# Side-chain chemistry at a minibinder interface with plasmid stabilization protein

The site on plasmid stabilization protein posed a mixed chemical problem: exposed hydrophobic side chains lay among acidic and basic ones, across two helices and an adjoining strand edge. A 64-residue helical minibinder had to cover the nonpolar surface while accommodating the charges around it. All structures and outcomes described here were computed from predicted interfaces, not measured.

Target sequence: MKRRHVVLSPEALADLRWIYDTIASAAGNATAMRYIERIEAHCRGLDHASERGTRRDDLRPGLRVIGFERRVTVTFTVESDQVVIFRVFYGGANWEDEL

Starting binder sequence: SKEEIEKRKKFLKFVLRRAMEYAEKHGNKKLYEKIKKLYKKVDKDDEDTVKEITAAFNEFLKSL

Predicted starting complex, target first:
Amino acid sequence: MKRRHVVLSPEALADLRWIYDTIASAAGNATAMRYIERIEAHCRGLDHASERGTRRDDLRPGLRVIGFERRVTVTFTVESDQVVIFRVFYGGANWEDEL
Amino acid sequence: SKEEIEKRKKFLKFVLRRAMEYAEKHGNKKLYEKIKKLYKKVDKDDEDTVKEITAAFNEFLKSL
């Protein structure tokens, strides 16, 4: 089974900061950090069997999309030696408009 | 509070470490070194310095 390095793009890191601030404002920093860590663990799991999710070449060439719990959508591309997490959306609705 | 500052530092270090990894994988040495300097400053910082590092990181994300 081929393993790939998982990296988060600058865009995905900005998304995680927004998610962190949103959850921290509503539920505190500890809760926010635990949620961020769960999202990252899901993203890191793409290091194997990386060609998962739904292809959305209509949004971006090579883009794949996968859900995590009901509220999180992870978008990513698969390269020969890495998976690049492009965007991470929280809230479940209208995320396609943000691409 | 001291506890909330430490938790924000934890998140800031998380993001900076991932940004360094991205810069390294894409051969961007200039970016990597800039992020590394910010990372080293995080542990020594009071509340005002955490705000400064956060602002600098936000500007860094916009520059990509």

Binder helix 1 ran from target N29 and A30, past M33, I36 and L13, to the strand bearing H5 and V7. Binder helix 3 met target P10, A14 and R17. At each step, a script made substitutions in the parent sequence, meaning the best binder so far, and the variant was compared with that parent.

## Binder position 11 and the flanking contacts

Step 1 changed E to Q at position 21 and N to I at position 58, and the predicted effect on binding was strongly unfavorable. Binder E21 had rested on target V7, and binder N58 had hydrogen-bonded to target R17. An isoleucine side chain cannot make that bond, but the variant had no reliable pose in which to check this explanation.

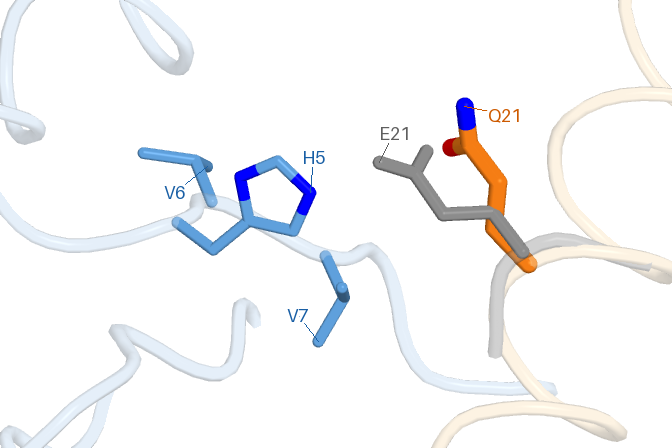
E to Q at position 21, overlaid on the parent pose, with the old side chain gray, the new one orange and target H5, V6 and V7 blue. In every panel, a dashed line is a polar contact in that particular model; a bond that most other predictions lack is treated as absent in the text.

Step 2 changed F to H at position 11 and M to K at position 20, with a computed effect that was also highly adverse. Binder F11 had lain against target R17, Y20, M33 and I36, whereas binder M20 had no persistent partner. The variant could not be placed with confidence. Polar histidine may have suited that patch poorly, or lysine may have disturbed the binder's fold.

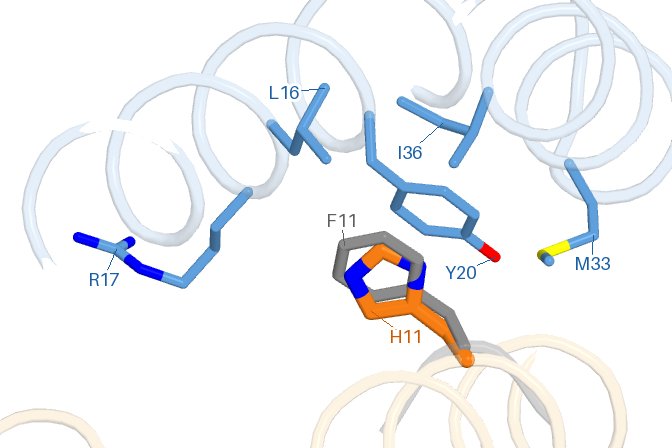
F to H at position 11, overlaid on the parent pose beside target L16, R17, Y20, M33 and I36.

In step 3, with F to V at position 11 and E to I at position 21, predicted affinity came out far behind that of the parent sequence. The binder gave up both an aromatic ring and the carboxylate near target V7. No dependable complex emerged to show which mattered.

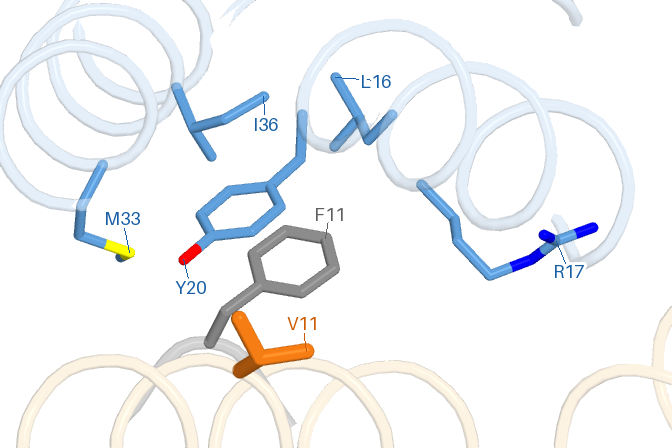
F to V at position 11, overlaid on the parent pose beside target L16, R17, Y20, M33 and I36.

Step 4 changed K to F at position 7 and Y to V at position 22, and the modelled hold became much looser. Binder K7 had touched target N29 and A30, while binder Y22 had covered target S9 and P10. Crowding at the first site or lost coverage at the second was plausible, though the new pose was uncertain.

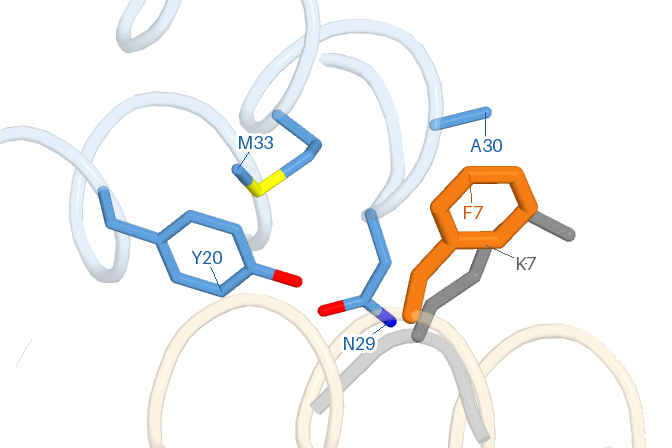
K to F at position 7, with target Y20, N29, A30 and M33.

## Binder position 14 and the face of helix 1

Step 5 paired E to R at position 4 with F to L at position 14, which was predicted to worsen binding greatly. Binder E4 had only grazed target N29, but binder F14 had spanned target L16, M33, I36 and E40. No credible pose remained. Leucine, although hydrophobic, may have lacked the reach of the ring.

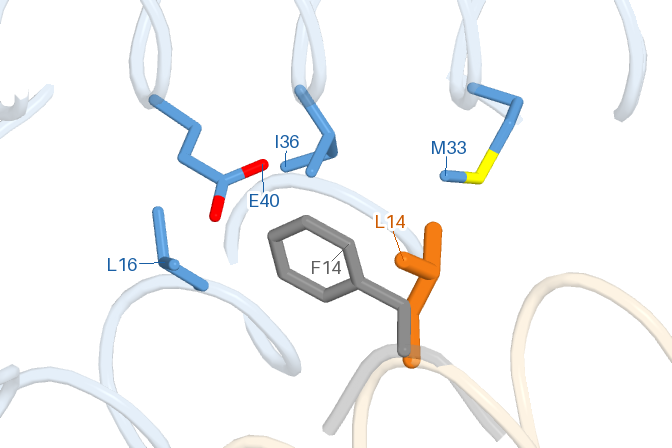
F to L at position 14, overlaid on the parent pose beside target L16, M33, I36 and E40.

The step 6 variant, F to Q at position 14 with N to T at position 58, was expected to bind far worse. Its placement was unresolved. A polar amide presumably matched target L16, M33 and I36 poorly, and threonine may not have reached target R17.

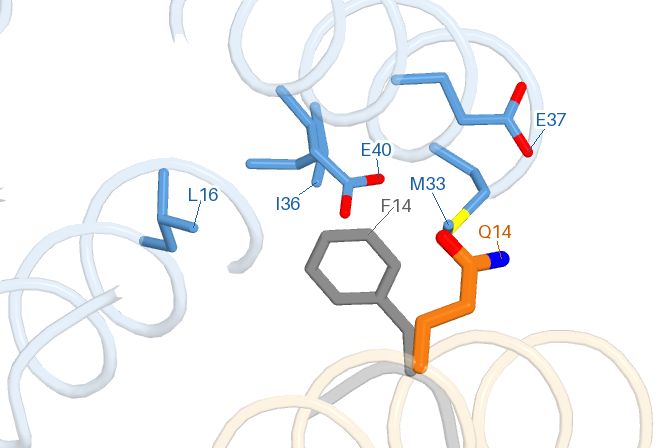
F to Q at position 14, overlaid on the parent pose beside target L16, M33, I36, E37 and E40.

Step 7 changed F to R at position 14 and E to Q at position 21, and the predicted effect was strongly unfavorable. Arginine could in principle pair with target E40, but would bring charge onto a largely nonpolar patch. The model offered no trustworthy arrangement.

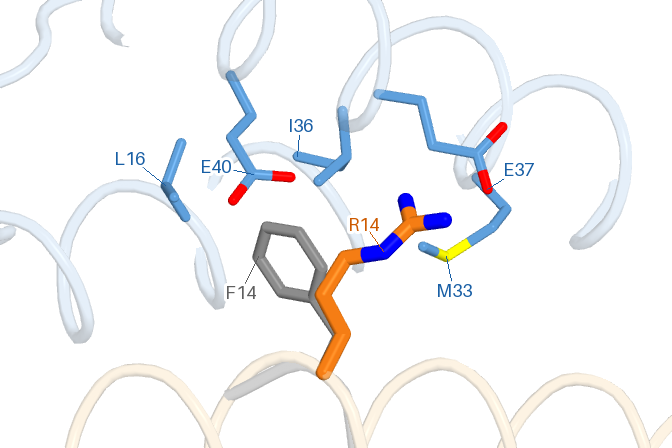
F to R at position 14, overlaid on the parent pose beside target L16, M33, I36, E37 and E40.

For step 8, E to D at position 4 with A to E at position 19, the computed effect was a large loss of binding. The original binder residues had only brushed target N29 and L13, respectively, and the variant had no settled pose, so contacts explained little. Glutamate may have been hard to accommodate in alanine's space. The starting design remained the parent sequence.

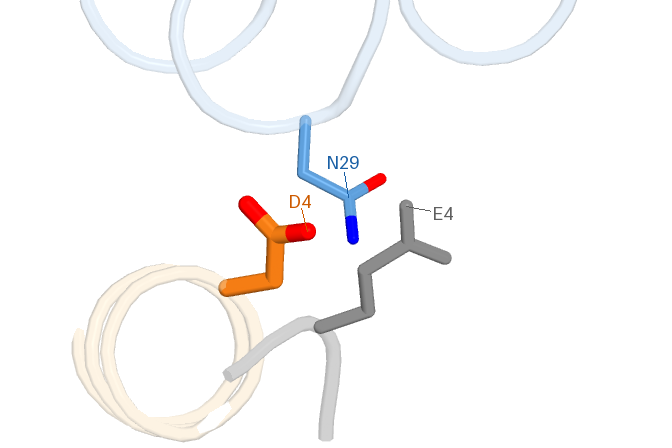
E to D at position 4, with target N29.

## The strand edge and the adjoining helices

In step 9, with K to R at position 25 and F to L at position 60, predicted affinity came out ahead. Like lysine, binder R25 lay against target H5 and V7 and formed a salt bridge with D81, but it also hydrogen-bonded to target Q82. A guanidinium group can serve several acceptors at once, which may explain the gain. Binder position 60 had no lasting target contact before or after, although an indirect contribution was possible. Both substitutions were carried forward.

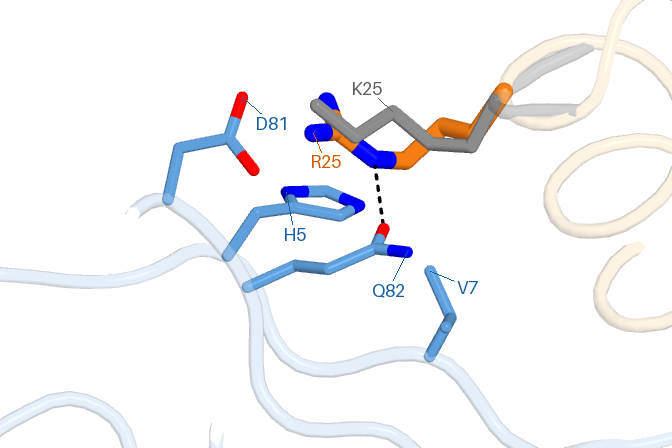
K to R at position 25, with target H5, V7, D81 and Q82.

Step 10 changed R to L at position 25 and L to Y at position 61, and the modelled hold became looser. Binder L25 still touched target V7 and Q82 but lost the D81 salt bridge, the Q82 hydrogen bond and the H5 contact. Binder Y61 hydrogen-bonded to the backbone of target P10 while giving up A14. The lost polar pairing may have outweighed the new bond.

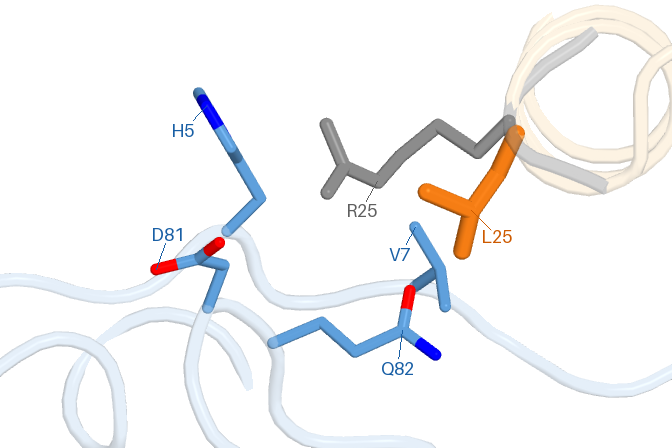
R to L at position 25, with target H5, V7, D81 and Q82.

Step 11 paired K to A at position 7 with E to K at position 21, which was predicted to leave binding about the same. Binder A7 kept target N29 but not A30. In this parent, binder E21 had hydrogen-bonded to target H5 and formed a salt bridge with R44; lysine instead bonded to the backbone of target V6. The exchanges apparently balanced, and neither substitution was retained.

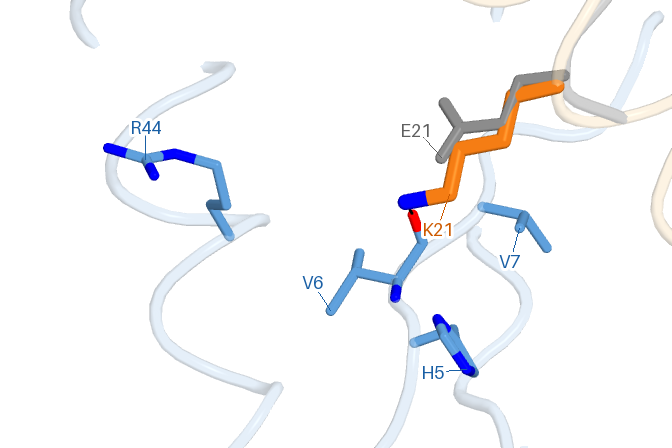
E to K at position 21, with target H5, V6, V7 and R44.

The step 12 variant, F to K at position 11 with R to N at position 25, was expected to bind far worse. It lacked a well-defined pose. Lysine would have put positive charge near target R17, and short, neutral asparagine could not preserve the salt bridge to target D81, so either may have contributed.

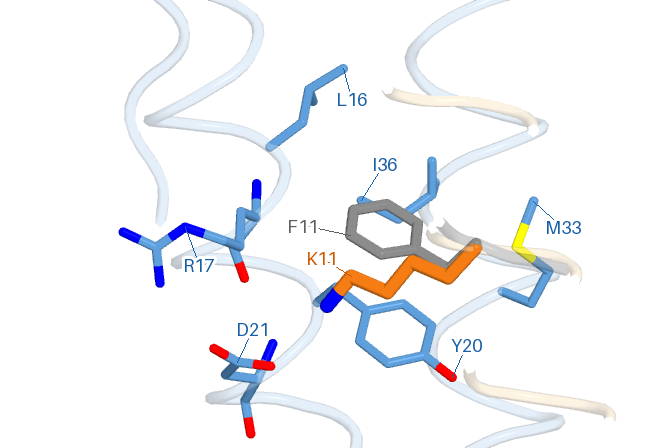
F to K at position 11, overlaid on the parent pose beside target L16, R17, Y20, D21, M33 and I36.

Step 13 changed E to N at position 4 and F to R at position 14, and the predicted effect was strongly unfavorable. Binder N4 hydrogen-bonded to target N29, and binder R14 formed a salt bridge with target E40. However, position 14 no longer covered target M33 and I36, and the salt bridges from binder K10 to target E37 and binder E21 to target R44 disappeared. The new polar bonds seemed a poor exchange for these contacts.

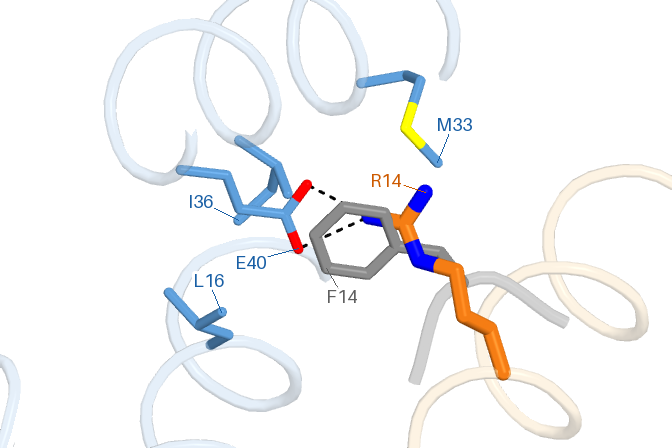
F to R at position 14, with target L16, M33, I36 and E40.

## The surface around target L13 and the interface rim

For step 14, R to W at both positions 18 and 25, the computed effect on binding was unfavorable. Binder R18 had touched target L13 and paired with E40, close to the like charge of R44. Binder W18 spread over target V6, V7, L8, L13 and R44 and hydrogen-bonded to E40, while binder W25 kept the bond to target Q82. The salt bridges to target E40 and D81 were lost, and broader contact apparently did not compensate.

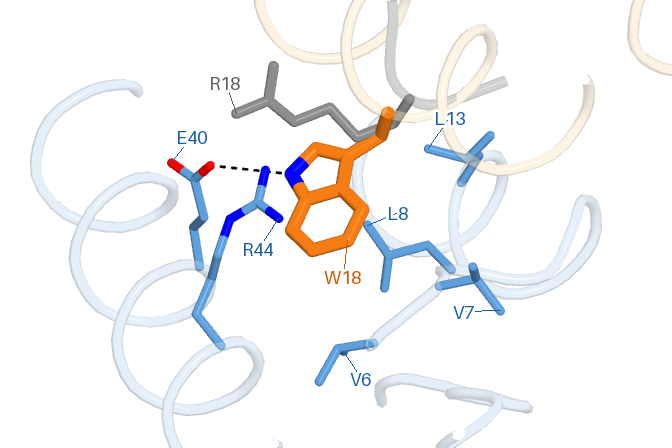
R to W at position 18, with target V6, V7, L8, L13, E40 and R44.

In step 15, with R to H at position 18 and E to S at position 21, predicted affinity came out roughly even. Binder H18 met target L8 and L13 and hydrogen-bonded to E40, while binder S21 scarcely reached target V7. Relief of repulsion near target R44 may have offset the lost salt bridges. The parent sequence was unchanged.

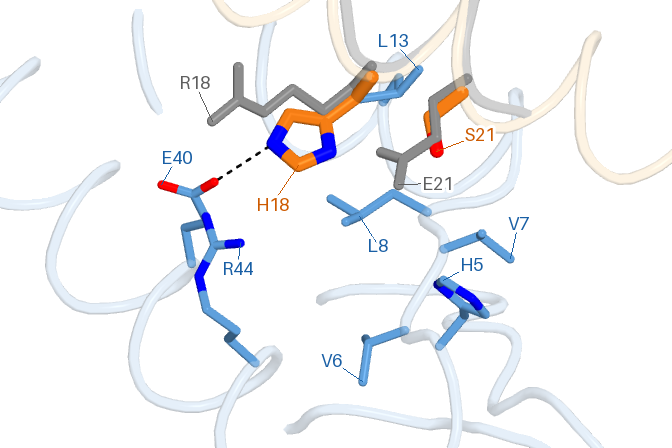
R to H at position 18 and E to S at position 21, with target H5, V6, V7, L8, L13, E40 and R44.

Step 16 changed K to A at position 7 and V to I at position 15, and the modelled hold became tighter. Binder V15 had only skimmed target L13 in the parent, whereas the larger isoleucine sat against it, and binder R18 lost its own contact there. Binder A7 retained target N29 and A30, and binder E4 gained contact with target G28 and hydrogen bonds to N29. Better nonpolar filling and a closer approach of the helix end could both have helped. Both substitutions were carried forward.

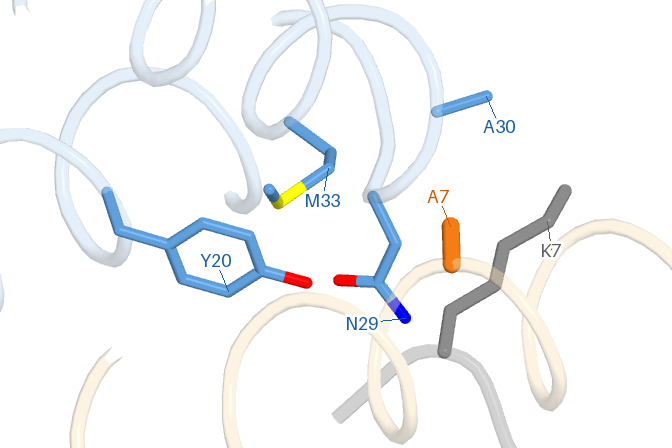
K to A at position 7, with target Y20, N29, A30 and M33.

Step 17 paired E to K at position 21 with N to D at position 58, which was predicted to leave binding essentially unchanged. Binder K21 turned a marginal contact with target V6 into a hydrogen bond to its backbone. Binder D58 replaced a hydrogen bond to target R17 with a salt bridge. Competition from water may have limited the value of these pairings, and neither substitution was kept.

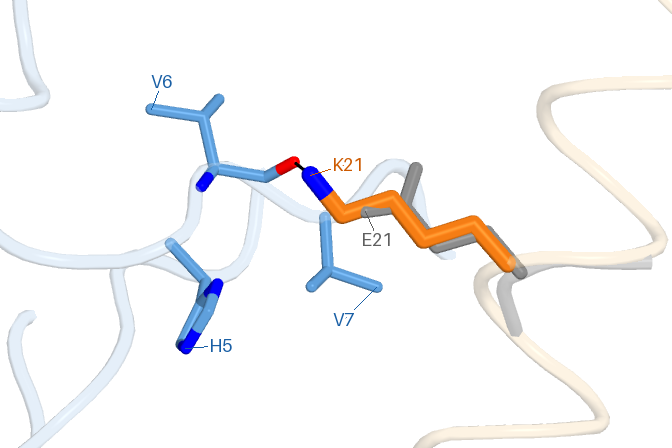
E to K at position 21, with target H5, V6 and V7.

The step 18 variant, I to T at position 15 with R to Q at position 18, was expected to bind about equally well. Both new residues touched target L13. Glutamine removed the attraction to target E40 along with the repulsion from R44, changes that may have cancelled. The parent sequence stood.

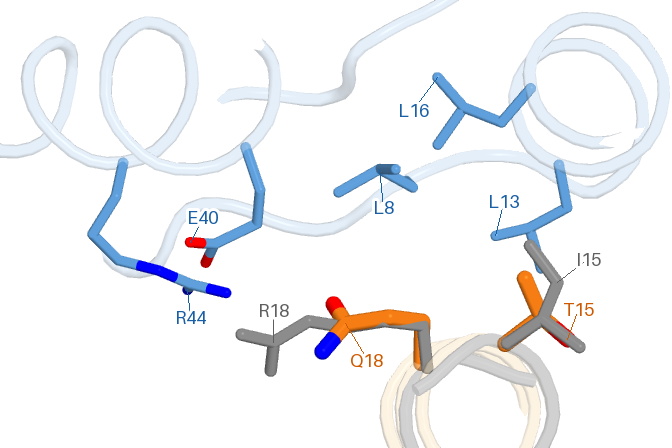
R to Q at position 18 and I to T at position 15, with target L8, L13, L16, E40 and R44.

Step 19 changed E to I at position 4 and F to V at position 11, and the predicted effect was approximately neutral. Binder I4 lost the hydrogen bonds to target N29 and A30, and binder V11 kept target R17 and Y20 but not M33 or I36. Binder R18 gained contact with target L13, yet the contacts did not fully explain the tolerance. Compared with step 3, valine had a different parent and partner substitution, so context probably mattered. Neither substitution was adopted.

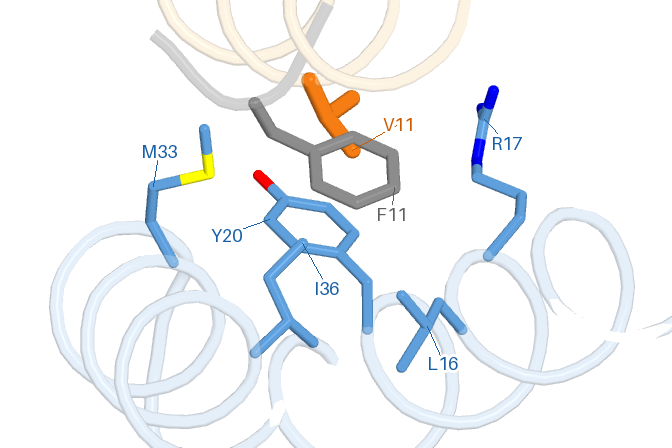
F to V at position 11, with target L16, R17, Y20, M33 and I36.

## The whole interface

The best design came from step 16 and carried K to A at position 7, V to I at position 15, K to R at position 25 and F to L at position 60. Its interface was modelled with confidence, and its predicted binding was far better than that of the starting design.

Final binder sequence: SKEEIEARKKFLKFILRRAMEYAERHGNKKLYEKIKKLYKKVDKDDEDTVKEITAAFNELLKSL

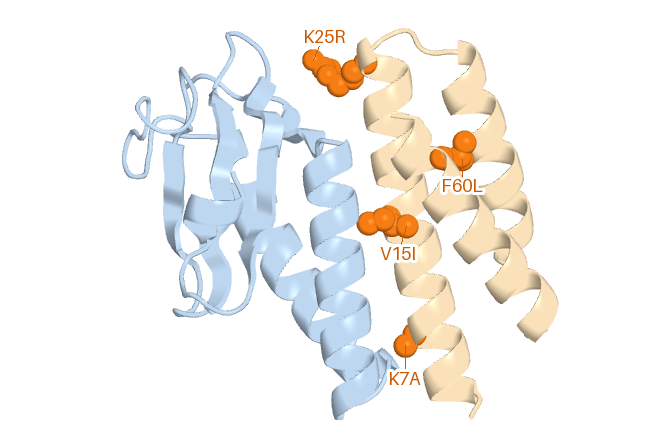
The final complex, with the target pale blue, the binder pale orange and side chains differing from the start as orange spheres.

The predictions favored a nonpolar center with polar anchors at its edges. At the center, binder F14 lay on target L16, I36 and E40, binder F11 on target R17, Y20, M33 and I36, and binder I15 on target L13. At one edge, they favored binder R25 pairing with target D81 and Q82; at the other, a small binder A7 accompanied hydrogen bonds from E4 to target N29 and A30. Binder K10 paired with target E37, while binder Y22, L61 and L64 covered the surface around target P10 and A14. Binder positions 18, 21 and 58 accepted some polar alternatives, and position 15 tolerated threonine.

Because substitutions came in pairs, these preferences remained inferences. The predictions argued most consistently against replacing binder F14, even with leucine. They also disfavored variants that put polar or charged residues at binder position 11, or traded the salt bridge at position 25 for hydrophobic bulk.